User: The target is a TusA-related sulfurtransferase from Planctomycetia.

Target sequence: MKVHSLNCQGMNCPMPIVELTKAARTLSEGDQIEVTATDMAFKPDVEAWARRMGHQITSYESDGEVQKAVISLGPPK

Starting nanobody, numbered sequentially along the chain: QWQLVESGGGLVQAGGSLRLSCTASGFTVSDYDMAWYRQTAGNEREWVAFITIDGDTEYAKSVKGRFTISRDNAKNTVYLQMNSLKPEDTAVYYCATIDFDPETYIFRRYWGQGTPVTVSS

Structure prediction before any mutation:
């Protein structure tokens, strides 16, 4: 199991989703992405992305400025 | 042509309630994740609440327990019930679709025009 860190702070919609998509292509089922973002639209976007790609968000937290999500990669769709 | 129209905004005193509506034409709201966002002057739009195609809901920390998102498929409409309103809830409220296509990797969001909400102290 690999854990990939992805820093999307300062990026606006849709760039964090673009970066997540690129990162996921280099990883395998069971690997994890730990992504940080500051875009205030990020949460609904990453939820939709993960569901449509067959991934699971295993944690989400926000301190009001920086959001962090951990995504577990599912099988290829 | 896809269209989203928000309504129900207005002026309300702190502690009051409003119900926002977002009616879609050209597509079916239950086929997409739907979200409410809000925007204050000089800031980016921030998410407030969303409802998934499966009906699961999530809320921003600042509104959880006060706001409720719901969907009426027969009316092709998404609602935001806002209770216990505070002056910091003053914003223009937008509804939007959230559409990510896993075959093309294209992300699309369609926005409404917005409905202004002012909460006076």

Model: All structures and binding outcomes here are computed predictions, not measurements.

User: What would you expect with tyrosine in place of the binder's Phe100, arginine in place of Phe107 and tyrosine in place of Arg109?

Model: Expect far weaker binding. Originally, Phe100 rests against the target's Ile17, Trp49 and Met53, Phe107 against Pro14, Ile17 and Asp45, and Arg109 forms a salt bridge with Asp45. The candidate cannot be placed reliably, so its contacts are unknown, though added polarity may suit that largely hydrophobic surface poorly.

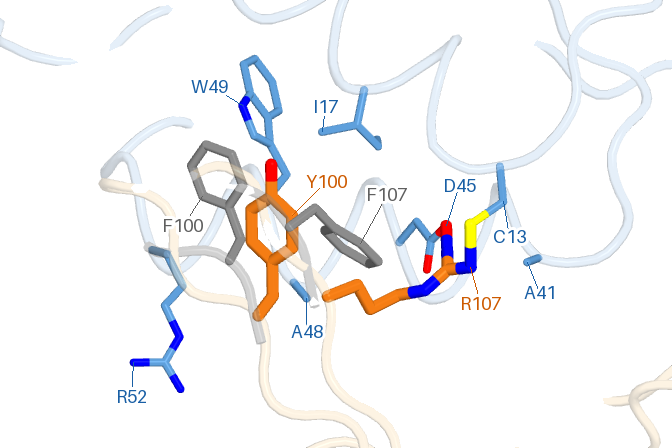
Tyrosine at 100 and arginine at 107 near target Ile17, Asp45 and Trp49, with old side chains gray, new ones orange and target residues blue. These views use one predicted model apiece and draw its polar contacts as dashes; only those that persist from model to model count as bonds in the text.

User: Does affinity improve with tyrosine in place of Phe50, asparagine in place of Pro102 and leucine in place of Phe107?

Model: No, predicted affinity drops sharply. The replacements alter three packing sites: Phe50 on the target's Lys43, Pro44 and Glu47, Pro102 on its Arg52, and Phe107 around its Pro14. No dependable binding arrangement emerges, and no single replacement can be blamed.

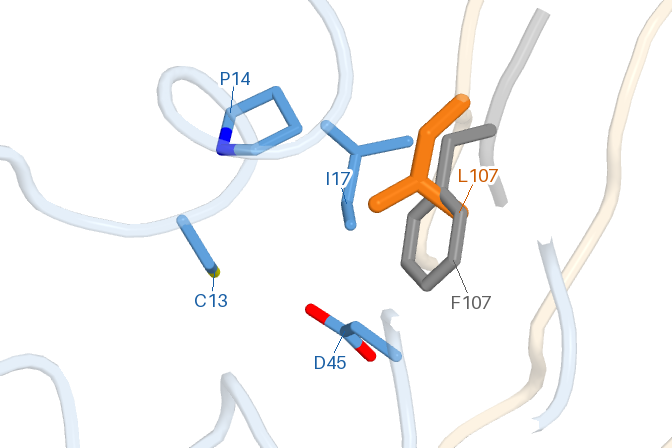
Leucine in place of Phe107, near target Pro14, Ile17 and Asp45.

User: If the binder acquires methionine in place of Phe100, tryptophan in place of Pro102 and lysine in place of Phe107, which way does binding move?

Model: Steeply downward, by prediction, so the starting design remains the running best. The modelled complex is too uncertain to read. Losing two aromatic contacts and a loop-stiffening proline from CDR3 is a plausible cause.

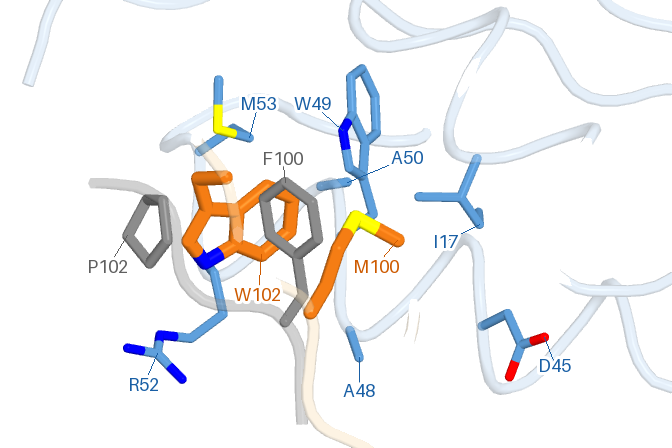
Methionine at 100 and tryptophan at 102, overlaid on the starting pose near target Trp49, Arg52 and Met53.

User: What would you expect from glutamate in place of Tyr105?

Model: Expect stronger binding; this becomes the running best. Tyrosine lies against the target's Thr21 and Met53. Glutamate keeps the Thr21 contact, leaves Met53 and forms a salt bridge with target Arg25. A flexible, charged side chain may suit this partly polar spot better than a ring.

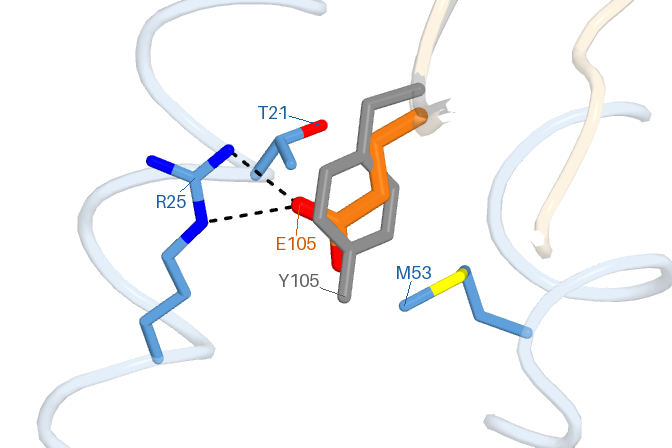
Glutamate in place of Tyr105, near target Thr21, Arg25 and Met53.

User: Is affinity higher with valine in place of Ile98, aspartate in place of Thr104 and tyrosine back in place of Glu105?

Model: No, computed affinity drops. Ile98 touches the target's Pro44 and Ala48, whereas valine reaches only Pro44, and tyrosine gives up the bridge to Arg25. Position 104 has no lasting contact either way. The losses seem to outweigh a bridge gained between binder Asp99 and target Arg52.

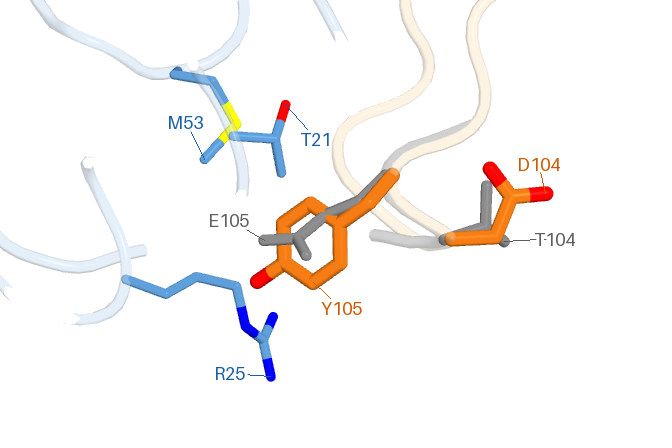
Tyrosine at 105 and aspartate at 104, with target Thr21, Arg25 and Met53.

User: Suppose the running best takes leucine in place of Phe50. Where does binding go?

Model: Far downward, the prediction says. Phe50 covers the target's Pro44 and Glu47, and with leucine the binder finds no convincing position. Since leucine is hydrophobic too, the ring's broad, flat shape probably matters.

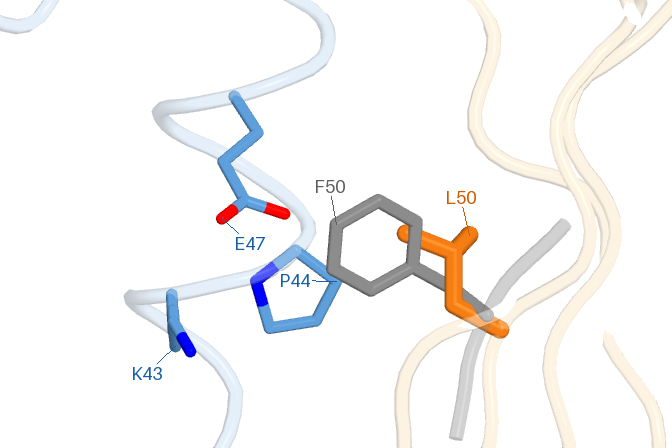
Leucine in place of Phe50, near target Lys43, Pro44 and Glu47.

User: What should I expect from aspartate in place of Glu58, threonine in place of Ile98 and tyrosine in place of Glu105?

Model: Expect weaker binding. Aspartate preserves a salt bridge with target Lys43, but the smaller, polar threonine only grazes the target's Asp45 and Ala48. Tyrosine lies against target Arg25 without pairing with its charge, and binder Thr52 loses target Arg51. Positions 98 and 105 are the likelier causes, though neither is isolated.

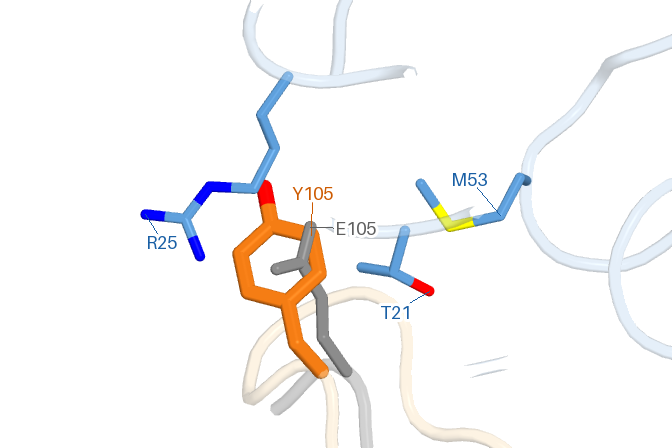
Tyrosine in place of Glu105, near target Thr21, Arg25 and Met53.

User: Do valine in place of Thr52, glycine in place of Ile98 and lysine in place of Arg109 improve affinity?

Model: No, modelled affinity falls. Valine still meets target Arg51, and lysine keeps the bridge to target Asp45 while adding contact with Cys13. Glycine, having no side chain, surrenders the packing against the target's Pro44 and most of that against Ala48, making it the main suspect.

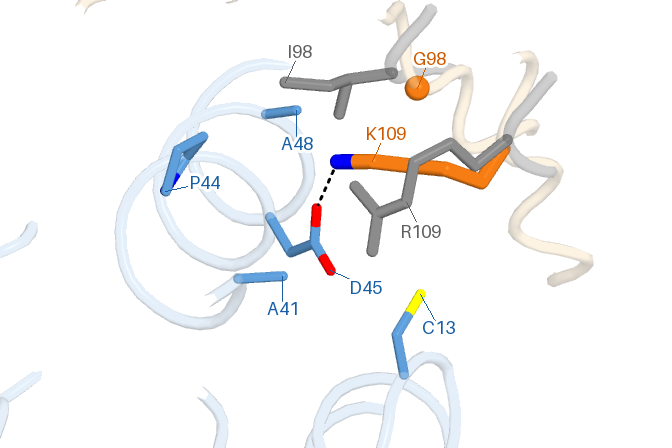
Lysine at 109 and glycine at 98, near target Cys13, Pro44, Asp45 and Ala48.

User: Which way would binding move with asparagine in place of Asp56, tyrosine in place of Ile98 and tyrosine in place of Glu105?

Model: Sharply downward, by prediction, with no trustworthy complex to inspect. Asp56 has no stable contact to lose, so suspicion falls more on a bulky ring at 98, compounded by the return of Tyr105.

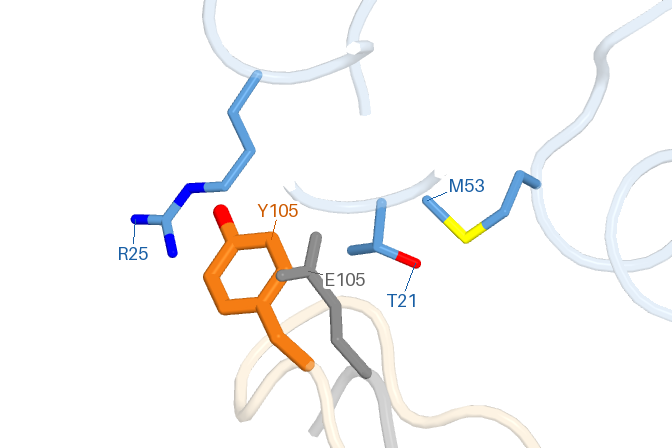
Tyrosine in place of Glu105, with target Thr21, Arg25 and Met53.

User: What would you expect with glutamine in place of Thr52, histidine in place of Glu58 and phenylalanine in place of Pro102?

Model: Expect weaker binding. The old residues pack against the target's Arg51 and Arg52 and bridge to its Lys43, while all three new ones merely brush the surface. Binder Trp47 also loses its backbone hydrogen bond to target Met40, suggesting a wider loosening.

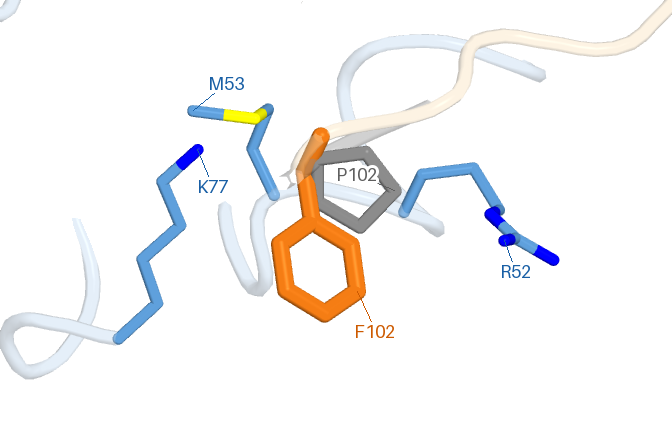
Phenylalanine in place of Pro102, near target Arg52, Met53 and Lys77.

User: Tell me whether methionine in place of Ile98 improves affinity.

Model: No, predicted affinity drops. Methionine retains target Pro44 but loses Ala48, and new contacts from the binder's Asp99 and Phe100 to target Arg52 do not compensate. Compact, branched isoleucine may fit this helix face better than a long, flexible chain.

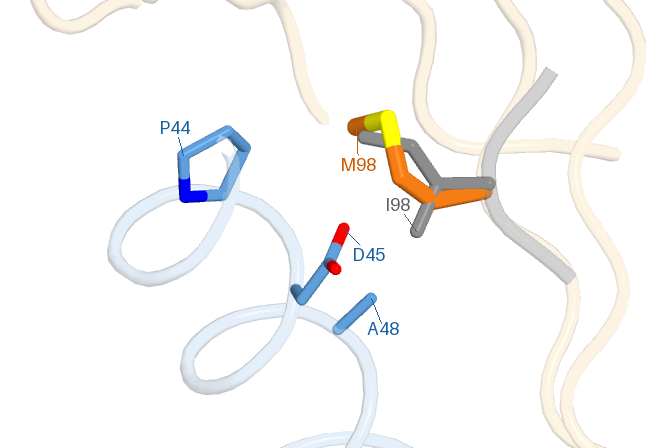
Methionine in place of Ile98, near target Pro44, Asp45 and Ala48.

User: If the running best acquires valine in place of Thr52, arginine in place of Asp56 and lysine in place of Arg109, where does binding move?

Model: Upward, by prediction, and all three join Glu105 in the running best. Arginine bridges to target Glu47, where aspartate had no partner. Val52 keeps target Arg51, now also touched by binder Ile53, and Lys109 adds target Cys13 to its Asp45 bridge. The same valine and lysine lost ground alongside Gly98, so keeping Ile98, adding Arg56 or both probably make the difference.

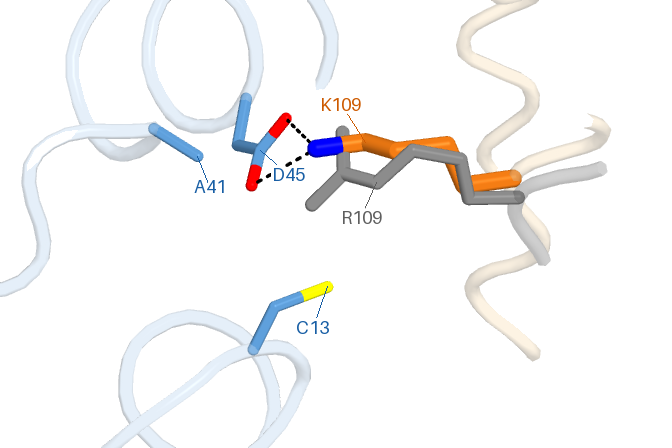
Lysine in place of Arg109, near target Cys13, Ala41 and Asp45.

User: What do you expect from lysine in place of Arg56, aspartate in place of Glu58 and leucine in place of Phe107?

Model: Expect stronger binding, making this the running best. The contacts do not explain the gain. Asp58 still pairs with target Lys43, and Leu107 covers the target's Pro14, Ile17 and Asp45 as phenylalanine did. Meanwhile, Lys56 drops the bridge to target Glu47, and binder Ile53 and Ile98 lose Arg51 and Ala48, respectively.

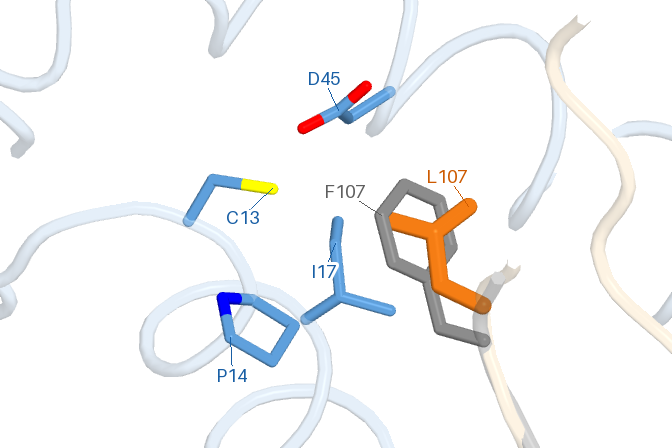
Leucine in place of Phe107, with target Cys13, Pro14, Ile17 and Asp45.

User: Does lysine in place of Glu105 raise affinity?

Model: No, computed affinity is about steady, and Glu105 stays. Lysine keeps target Thr21 and trades the Arg25 bridge for contact with Met53. That bridge therefore looks dispensable, and glutamate's earlier gain may owe something to simply removing tyrosine.

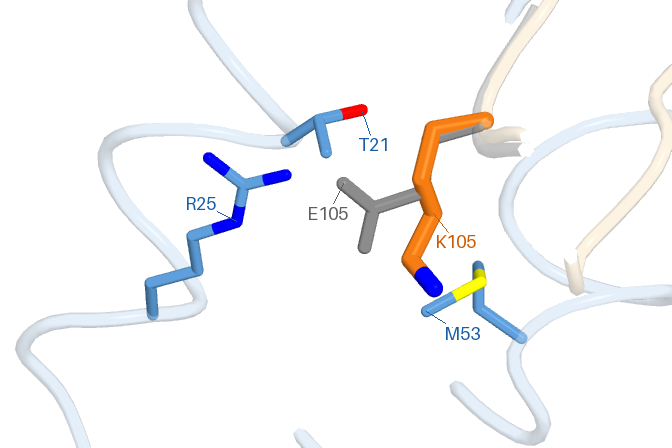
Lysine in place of Glu105, near target Thr21, Arg25 and Met53.

User: With glutamate back in place of Asp58, which direction would binding take?

Model: Probably neither; the prediction is essentially flat, and Asp58 stays. Both acids bridge to the target's Lys43 and sit near its like-charged Glu47, so length seems to matter little here.

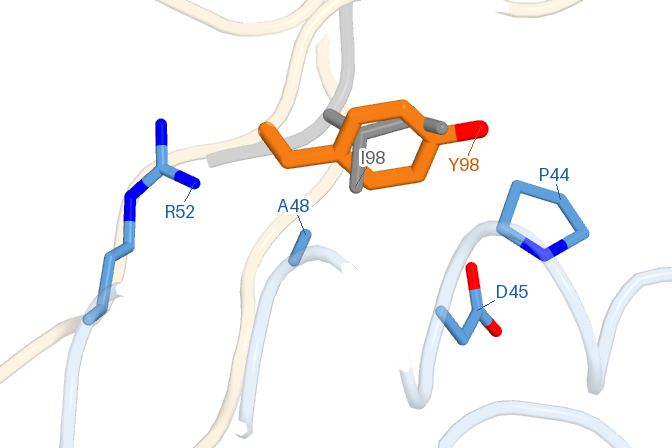
Glutamate in place of Asp58, near target Lys43 and Glu47.

User: What would you expect from tyrosine in place of Ile98 on its own?

Model: Expect far weaker binding. Tyrosine meets target Ala48 instead of Pro44, binder Trp47 loses its hydrogen bond to target Met40, and Leu107 leaves target Ile17. The ring may be too bulky, pushing other parts of the interface apart.

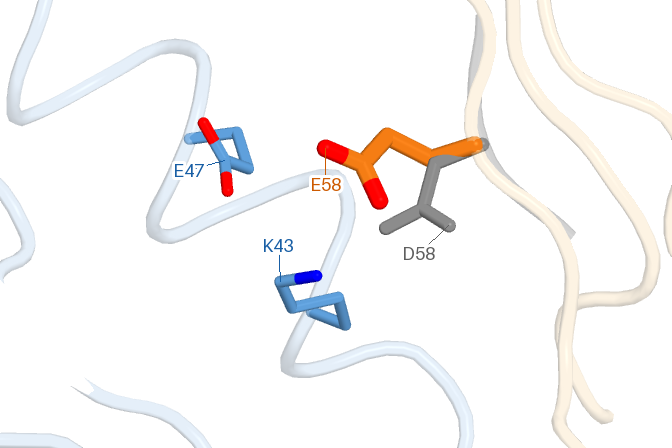
Glutamate in place of Asp58, with target Lys43 and Glu47.

User: Is affinity improved by glycine alone in place of Ile98?

Model: No, predicted affinity drops steeply. Packing against target Pro44 disappears, leaving only a faint touch on Ala48. Glycine probably leaves a gap and may also make CDR3 floppier.

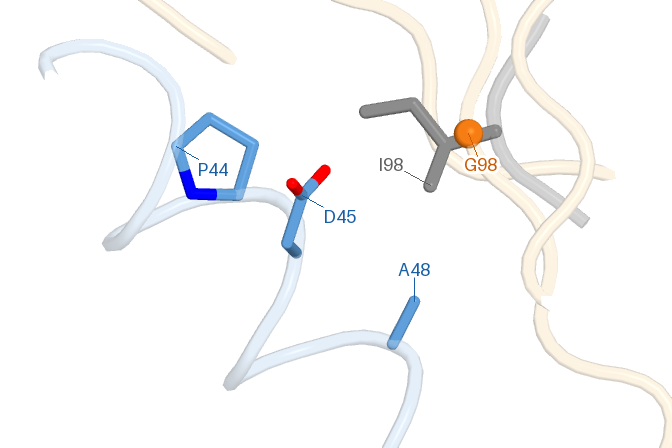
Glycine in place of Ile98, near target Pro44, Asp45 and Ala48.

User: Suppose the running best gets valine in place of Asp33. Which way does binding move?

Model: A long way down, by prediction. Aspartate forms a salt bridge with target Arg51, whereas valine only rests against Ala48, and binder Trp47 loses its hydrogen bond to target Met40. Hydrophobic contact appears a poor substitute for this charge pair.

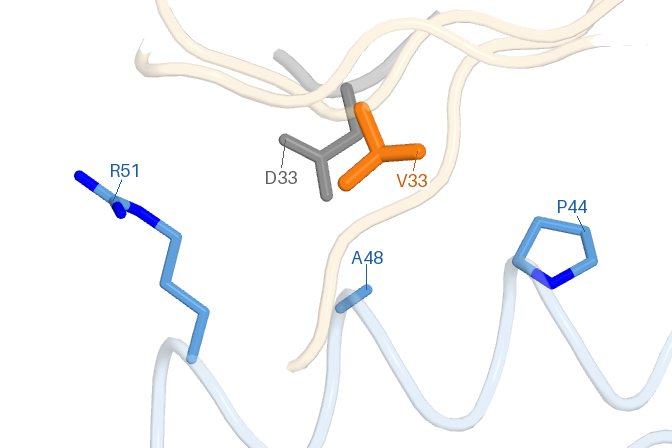
Valine in place of Asp33, near target Pro44, Ala48 and Arg51.

User: What would you expect with valine in place of Phe100, glutamine in place of Glu105 and tyrosine in place of Lys109?

Model: Expect much weaker binding, with no reliable placement on the target. The candidate removes the ring that lies against the target's Ile17, Trp49, Arg52 and Met53, along with the charge paired with its Asp45. These probably matter more than position 105, which tolerates even charge reversal.

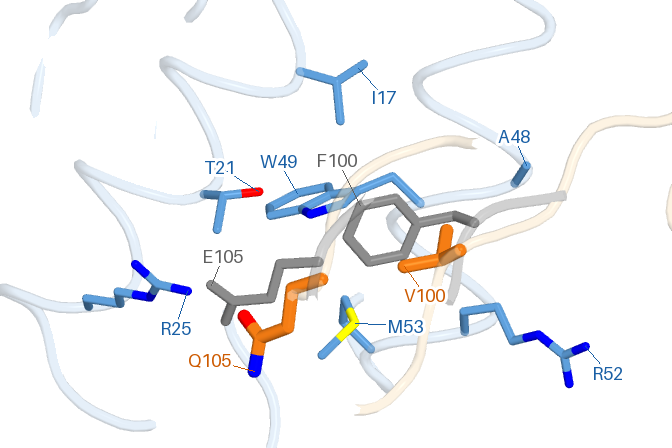
Valine at 100 and glutamine at 105, near target Ile17, Arg25, Trp49 and Met53.

User: Which design is best overall?

Model: The one carrying Val52, Lys56, Asp58, Glu105, Leu107 and Lys109. It is predicted to bind far better than the start, with a confidently modelled interface.

Its sequence: QWQLVESGGGLVQAGGSLRLSCTASGFTVSDYDMAWYRQTAGNEREWVAFIVIDGKTDYAKSVKGRFTISRDNAKNTVYLQMNSLKPEDTAVYYCATIDFDPETEILRKYWGQGTPVTVSS

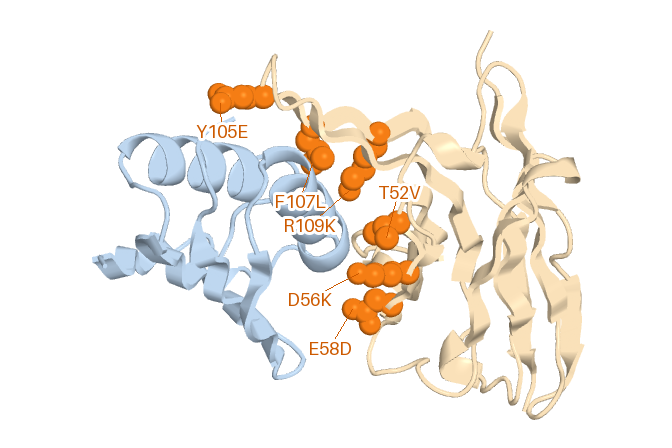
The whole final complex, with the target pale blue, the binder pale orange and side chains that differ from the start as orange spheres.

User: What does this target want from a binder?

Model: The predictions favor well-fitted hydrophobic side chains flanked by charge pairs. Single replacements give the clearest support to the binder's Phe50 and Ile98, both against target Pro44, and Asp33, opposite target Arg51. Combined replacements suggest, less firmly, keeping Phe100 on the patch around target Trp49, Pro102 against Arg52, an acid at 58 for Lys43 and a positive charge at 109 for Asp45. Binder position 107 accepts leucine or phenylalanine, and 105 does well with a flexible side chain of either charge.

The predictions disfavor leucine at 50, valine at 33, tyrosine at 105, and glycine, methionine or tyrosine at 98. A positive charge at 107 also looks risky, though it appears only alongside other replacements.